Biochemist: A leucine on a loop of our target, a TIGR02147 family protein from an unclassified Bdellovibrio, meets the starting nanobody through both its backbone and its side chain. Here are the chains, each numbered sequentially, with no antibody scheme.

Target: MRQPDIFEFLNVHHFLQQMYAYRKFAEKNFSYQMWAEEMGIKDRSYLRQVVMGKRGVNAEMIERFLLNMKLNELEQQYFHILNEYSTTTTNELRDELGKKLIGLIKQKETL

Starting nanobody: DVQLVESGGGLVQPGGSLRLSCAASESFFRDHISAWYRQGPGEQRELVAVIISPTSTSYADSVKGRFTISRDNAKNMVYLLMSNLRPEDTAVYYCNRLSREPWGQGTQVTVSS

In silico complex, binder last:
């Protein structure tokens, strides 16, 4: 199993779920408790709910995920847009955000 | 185990058209960006088109205006409509998620006068 590449995803929760699965595969004792401790989160159940898409990824959680996963600047920009893309309910905004995601992918491809 | 099956290639004259099809396992394209790549003789595989939604697509400059990528989520299919084909479009064409293994066998497109 390879580390998930955020640029391949169109749903932030599915990306986070694959990150959990990857770490569970790669690390003998990885768990939601360990992930929560790494991120400074007291309530592992809250973290699990966010990852599973039962709760949104608010601004505090975005910052904690970005720091924990050590995403580079372009990956961080993609994460922010992807999170908004995953939660928007209007077709017009989703289309606008989709164009921004493609723009970031093009920047990755030219680096 | 994922299988990617590209089809629809063939020999065509310059200016002609072809429609490529890509079939994959049900879950392969879900929540992922779908893409077409091509690889000419002695060249590296290059990205040709990507699709997020019917209104969110991007194309390599060399094919812009001539190629159209589309997706049918119900059938788990991705398509590439190629028009006004040129000899330089000759390549093996592959579908995939963006920059990913595994690769299918591809489908050969040959544009020859």
């Amino acid at each position: 199993m390879r580390q998930p590449d955020i640029f391949e995803f169109l749903n932030v929760h599915h990306f986070l779920q694959q990150m959990y699965a990857y770490r569970k595969f790669a690390e003998k004792n990885f768990s939601y408790q360990m992930w929560a401790e790494e991120m400074g989160i007291k309530d592992r159940s809250y973290l699990r709910q966010v990852v599973m898409g039962k709760r949104g990824v608010n601004a505090e959680m975005i910052e904690r995920f970005l720091l924990n996963m050590k995403l580079n600047e372009l990956e961080q920009q993609y994460f922010h847009i992807l999170n908004e893309y995953s939660t928007t309910t209007t077709n017009e905004l989703r289309d606008e955000l989709g164009k921004k995601l493609i723009g970031l992918i093009k920047q990755k491809e030219t680096l | 185990d994922v299988q990617l099956v590209e089809s629809g290639g063939g020999l065509v004259q310059p200016g002609g058209s072809l429609r490529l099809s890509c079939a994959a396992s049900e879950s392969f394209f879900r929540d992922h960006i779908s893409a077409w790549y091509r690889q000419g003789p002695g060249e590296q595989r290059e990205l040709v088109a990507v699709i997020i939604s019917p209104t969110s697509t991007s194309y390599a400059d060399s094919v812009k205006g001539r190629f159209t990528i589309s997706r049918d989520n119900a059938k788990n299919m991705v398509y590439l409509l190629m028009s006004n084909l040129r000899p330089e479009d000759t390549a093996v064409y592959y579908c995939n998620r963006l920059s990913r293994e595994p690769w299918g066998q591809g489908t050969q497109v040959t544009v020859s006068s």

Structural biologist: That is the target's Leu10. Its backbone hydrogen-bonds to the binder's Asp31, while the backbone of binder Ile33 pairs with target Glu8. Binder Ile33 and Ile52 pack against Leu10 and a helix carrying Leu101, Ile102 and Ile105. All structures and binding effects here are computed estimates that still need experimental confirmation.

Biochemist: I'll call the best design so far the baseline. Is the binder mutant D31S/S53F/R100S predicted to outperform our starting baseline?

Structural biologist: No, it underperforms. Originally, Asp31 in CDR1 also touches the target's Asn11 and hydrogen-bonds to His14, Ser53 in CDR2 grazes Asp95, and Arg100 in CDR3 sits near the like-charged Arg2. The variant has no reliable predicted placement, so I can't single out a mutation.

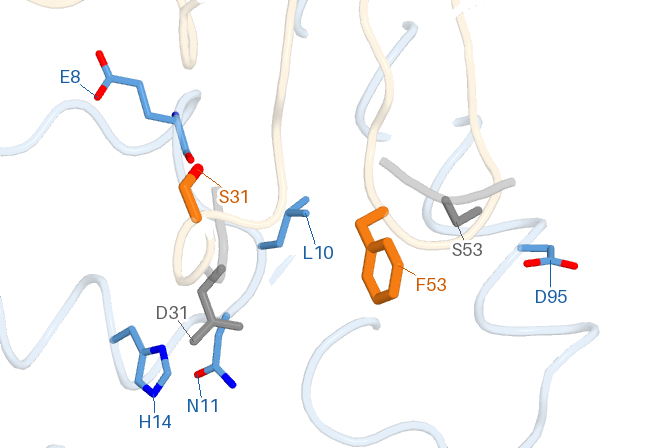
D31S and S53F near target Leu10, Asn11, His14 and Asp95, with the variant laid onto the earlier pose, old side chains gray, new ones orange and target residues blue. Each close-up shows one of several predicted models, with close polar atoms joined by dashes; the text goes by what most predictions agree on, which may be fewer bonds.

Biochemist: Tell me whether V50Y/I52R/T57K, all in CDR2, raises predicted binding.

Structural biologist: It doesn't; it lowers it. Val50 and Thr57 only brush the target's Ile102, but Ile52 nestles among Leu10, Tyr85, Gly98, Leu101 and Ile102. A charged arginine plausibly suits that greasy patch poorly, though the new pose is too uncertain to tell.

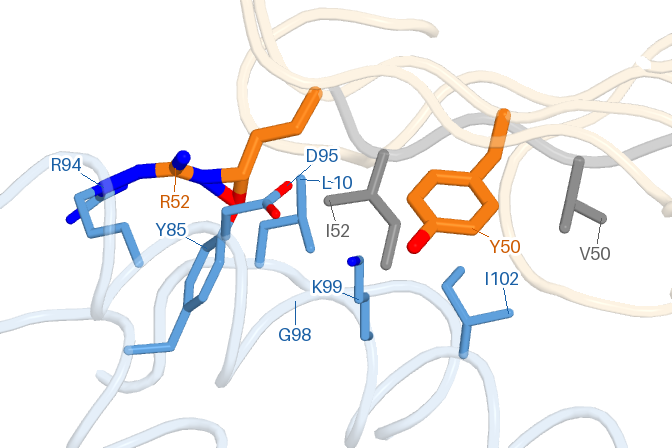
I52R and V50Y with target Leu10, Tyr85, Gly98 and Ile102.

Biochemist: Does D31P/I52V/S56R show enhanced affinity in the model?

Structural biologist: No, diminished, again without a trustworthy pose. Proline removes the backbone NH at 31, valine shortens a well-packed side chain, and arginine adds bulk where Ser56 skims the target helix from Asp95 to Ile102. Any of them could matter.

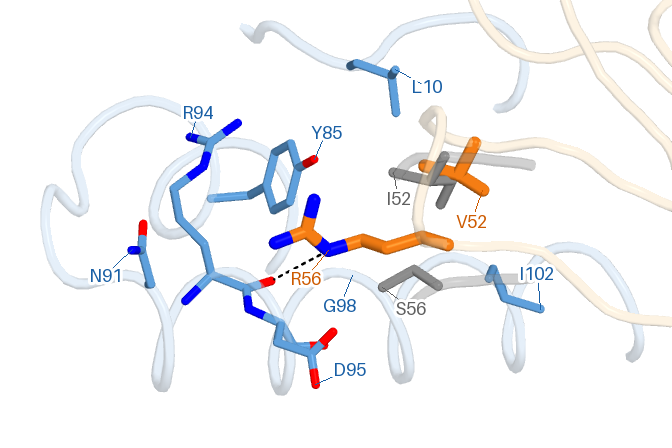
I52V and S56R with target Leu10, Tyr85, Asp95 and Ile102.

Biochemist: True or false: H32Y would cost the binder some predicted binding.

Structural biologist: False; it gains a great deal and becomes the baseline. His32 in CDR1 packs against the target's Glu8 and Phe9, and the longer tyrosine keeps both while reaching His14. Binder Phe28 now meets His14 too, Ile33 packs on Glu8, and Ser56 hydrogen-bonds to the backbone of Lys99, although Ile52 leaves Gly98. I infer that the larger ring seats the loop better.

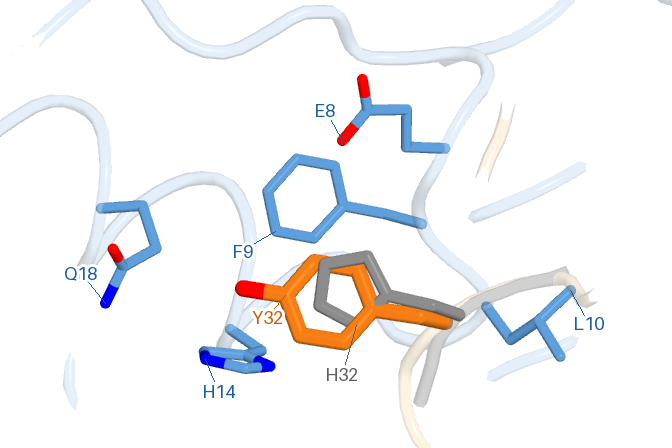
H32Y with target Glu8, Phe9 and His14.

Biochemist: Would I52P be expected to bind less well than this Tyr32 baseline?

Structural biologist: Yes, far less well. Proline keeps the target's Ile102, touches Gly98 and makes a backbone hydrogen bond to Tyr85, but gives up isoleucine's packing on Leu10 and Leu101. The new bond apparently can't replace that hydrophobic reach.

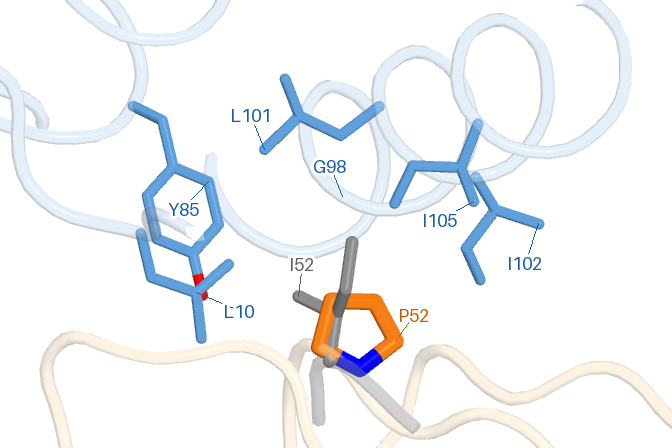
I52P with target Leu10, Tyr85, Leu101 and Ile102.

Biochemist: Does R30V outperform the baseline in predicted binding?

Structural biologist: No, it falls far short. Arg30 in CDR1 hardly touches the target's Leu10, and valine makes no lasting contact, so direct contacts explain little. Binder Phe28 and Tyr32 both lose His14, and Leu47 loses Glu109, which hints at an indirect effect through the loop's shape.

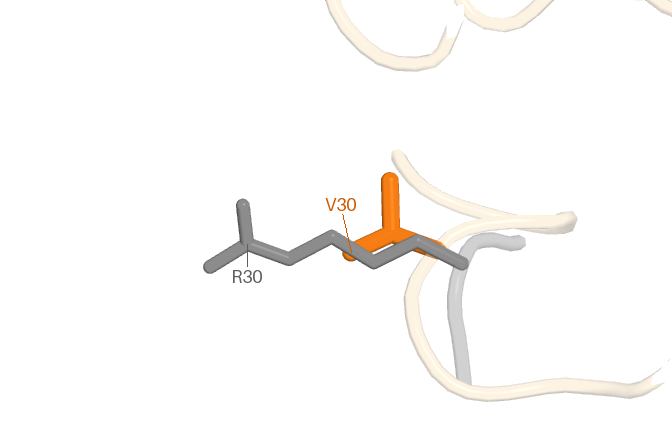
R30V, with no target residue close enough to be drawn.

Biochemist: Say whether the charge reversal R100D raises computed binding.

Structural biologist: It doesn't; it lowers it sharply. In this baseline, Arg100 packs against the target's Glu8 and forms a salt bridge with it. Aspartate pairs with Arg2 instead, while binder Ile33 loses its packing on Glu8 and Val50 loses Ile102. A negative charge so near Glu8 may unsettle the interface despite the new salt bridge.

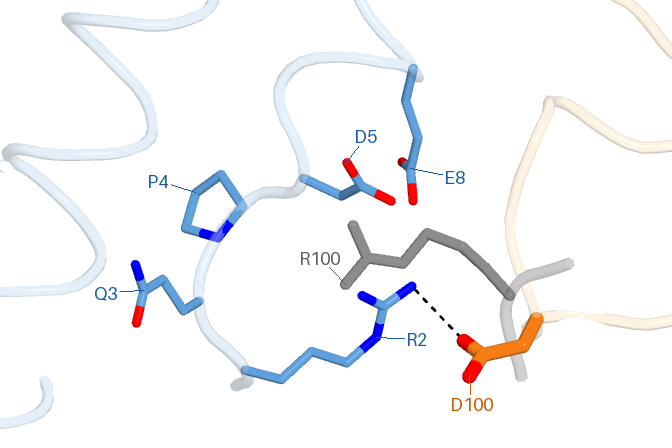
R100D with target Arg2, Asp5 and Glu8.

Biochemist: Is affinity predicted to be enhanced with I33W/T57S/S58Y?

Structural biologist: No, greatly diminished. Ile33 pairs with the backbone of target Glu8 and packs on Glu8, Leu10 and Ile105. Tryptophan keeps Leu10 but sits by Gly98, Leu101 and Ile102, hydrogen-bonding to Tyr85, and the backbone pairing is gone. Ser57 makes no stable contact, and Tyr58 adds a hydrogen bond to Lys106. I suspect the big ring displaces the binder, but it isn't isolated here.

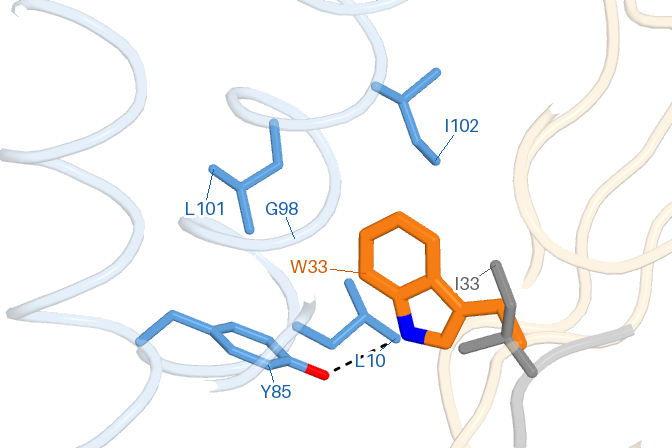
I33W with target Leu10, Tyr85, Leu101 and Ile102, the old binder laid onto the new pose.

Biochemist: True or false: I33Y alone would cost predicted binding.

Structural biologist: True, much is lost, and the binder has no dependable pose. Isoleucine fits between the target's Leu10 and Ile105 while its backbone holds Glu8. An aromatic ring is probably too large there, which agrees with the tryptophan design.

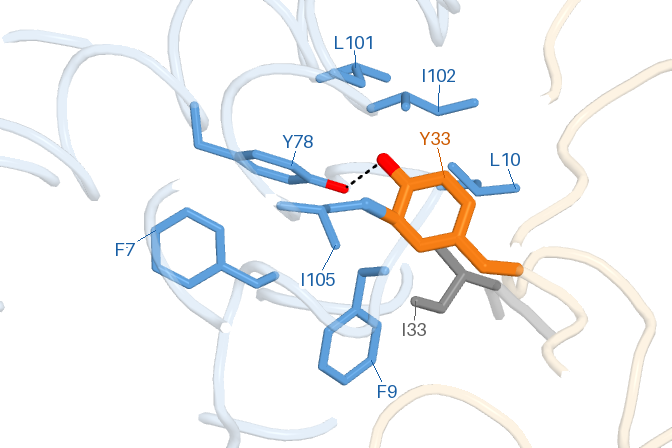
I33Y with target Phe7, Leu10, Tyr78 and Ile105.

Biochemist: Would R97F bind less well than the baseline in the model?

Structural biologist: Yes, much less well. Arg97 in CDR3 lies against the target's Glu8 and forms a salt bridge with it, whereas phenylalanine just grazes it. Binder contacts with His14 and Glu109 also disappear. That glutamate seems to need its positive partner.

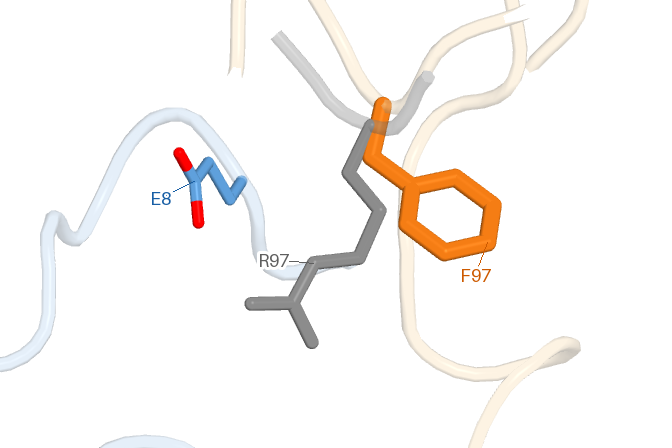
R97F with target Glu8.

Biochemist: Is S99I predicted to outperform the baseline?

Structural biologist: No, it underperforms by a wide margin. Ser99 in CDR3 has no consistent contact, and isoleucine merely brushes the target's Glu109. The contacts don't account for a drop this large.

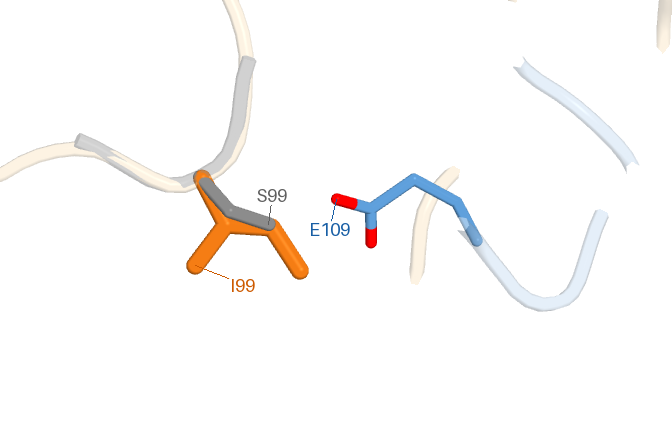
S99I with target Glu109.

Biochemist: Say whether D31M/T55S/S56E raises expected binding.

Structural biologist: It doesn't; it lowers it substantially. Met31 keeps the backbone bond to target Leu10 and the His14 contact, trading Asn11 for Gln18. Ser55 keeps threonine's hydrogen bond to Asp95 but not its packing. Glu56 still bonds to the Lys99 backbone, yet puts a negative charge beside Asp95. That repulsion is a plausible cause, though binder Ile33 also loses Ile105, and the mutations aren't separated.

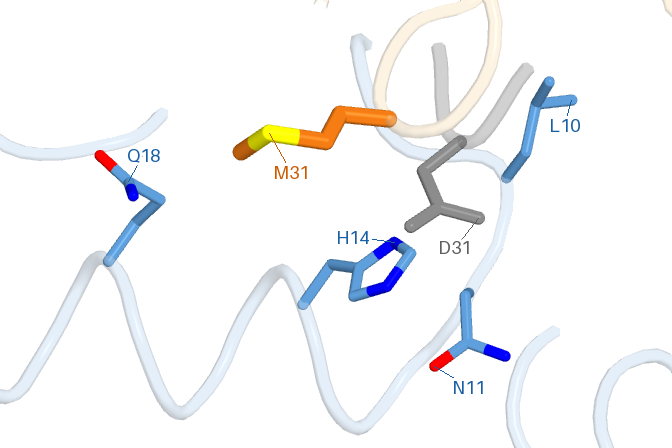
D31M with target Leu10, Asn11, His14 and Gln18.

Biochemist: Does D31G show enhanced predicted affinity over the baseline?

Structural biologist: Yes, enhanced, so Gly31 joins Tyr32 in the baseline. Glycine gives up aspartate's packing on the target's Asn11 and His14 but keeps the backbone bond to Leu10. Binder Ser58 gains a hydrogen bond to Lys106, while Phe28, Val50 and Ser56 lose contacts. Those changes don't readily explain the gain; perhaps glycine's flexibility eases the backbone pairing.

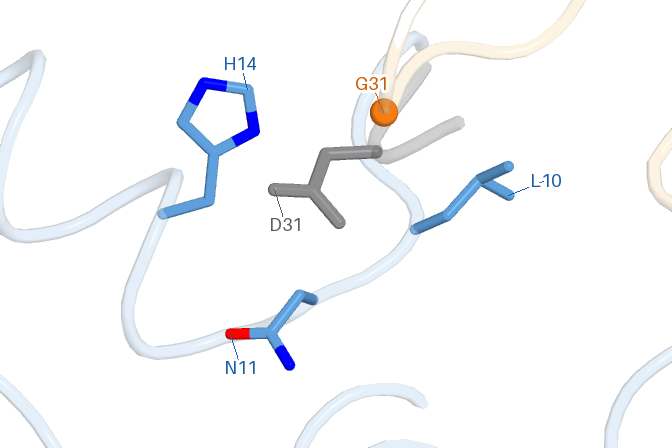
D31G with target Leu10, Asn11 and His14.

Biochemist: True or false: I33V would cost this baseline some computed binding.

Structural biologist: True, binding is lost. Valine keeps the backbone bond to target Glu8 and the packing on Glu8, Leu10 and Ile105. Elsewhere, binder Val50 and Ser56 regain contacts, but Ser58 loses its Lys106 bond and Arg97 its packing on Glu8. With one carbon fewer, valine may fill the space a little less snugly.

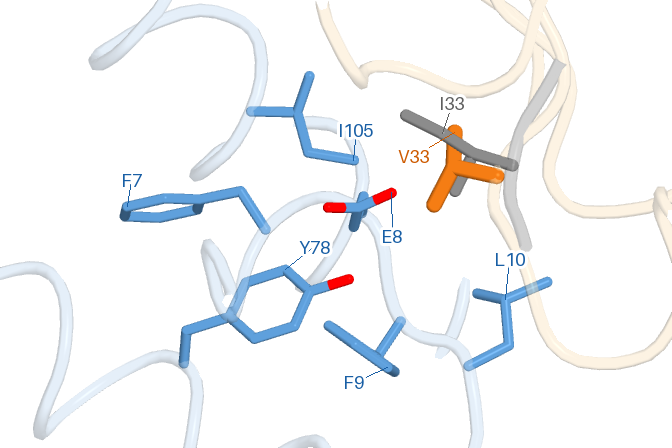
I33V with target Glu8, Leu10 and Ile105.

Biochemist: Would R30K/L98Y/S99R be predicted to bind less well?

Structural biologist: Yes, far less well. Lys30 loses arginine's faint touch on the target's His14. Tyr98 in CDR3 keeps leucine's packing on Phe7, Ile105 and Glu109 and adds a hydrogen bond to Glu109. Arg99, where serine only skimmed Glu109, makes a backbone bond to Arg2 and a salt bridge with Asp5, but approaches the positive Lys108. Meanwhile binder Arg97 loses its Glu8 salt bridge. That loss or the repulsion could outweigh the additions.

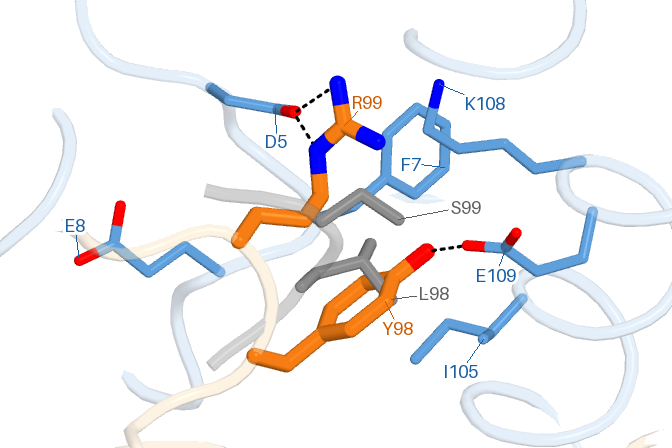
L98Y and S99R with target Asp5, Phe7, Ile105, Lys108 and Glu109.

Biochemist: Does I33V/L98Y/R100G outperform the baseline in the predictions?

Structural biologist: Yes, it outperforms, and all three mutations carry forward. Val33 keeps isoleucine's contacts. Tyr98 retains the packing on target Phe7, Ile105 and Glu109 and hydrogen-bonds to both Lys108 and Glu109. Arg100 has little contact with Glu8 in this baseline, so glycine, which skims Arg2 and Glu8, sacrifices little. Binder Val50 and Ser56 gain packing on Ile102, though Tyr32 leaves His14. Since I33V alone loses ground, the gain presumably comes from Tyr98, Gly100 or the combination.

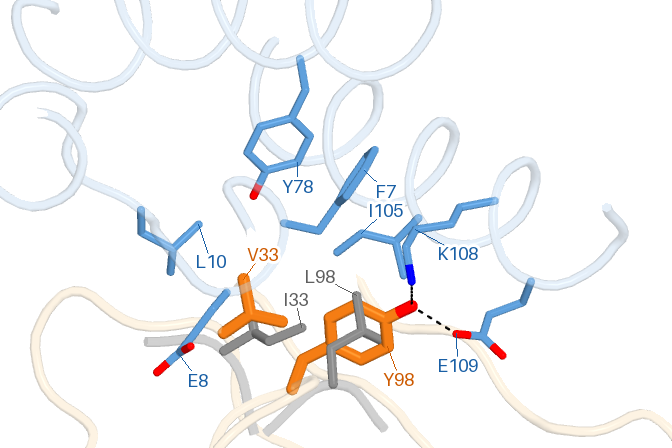
L98Y and I33V with target Phe7, Leu10, Ile105, Lys108 and Glu109.

Biochemist: Which design comes out best overall?

Structural biologist: That one, carrying D31G/H32Y/I33V/L98Y/R100G. It is predicted to bind far better than the start, with a confidently modelled interface.

Final nanobody: DVQLVESGGGLVQPGGSLRLSCAASESFFRGYVSAWYRQGPGEQRELVAVIISPTSTSYADSVKGRFTISRDNAKNMVYLLMSNLRPEDTAVYYCNRYSGEPWGQGTQVTVSS

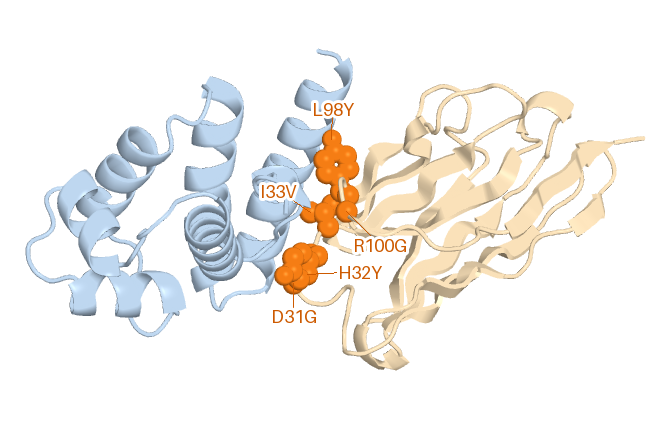
The whole final complex, with the target pale blue, the binder pale orange and side chains that differ from the start as orange spheres.

Biochemist: So what does this target want from a binder?

Structural biologist: The predictions favor backbone pairing from binder positions 31 and 33 to the target's Leu10 and Glu8, with glycine at 31, tyrosine at 32 and a compact branched side chain at 33. Ile52 covers the hydrophobic patch of Leu10, Leu101 and Ile102, while small polar Thr55 and Ser56 bond to Asp95 and the Lys99 backbone.

In CDR3, they favor Arg97 against Glu8 and, alongside Val33 and Gly100, a tyrosine at 98 that packs on Phe7 and Ile105 and bonds to Lys108 and Glu109. Ser99 then reaches the target's Arg2 and Asp5, and binder Glu101 pairs with Arg2.

They disfavor aromatics at 33, proline at 52, phenylalanine at 97, aspartate at 100 and, less certainly, an acid at 56. Arg30 and Ser99 also look worth keeping, since every design that replaces either fares much worse, even where the original side chain makes little contact.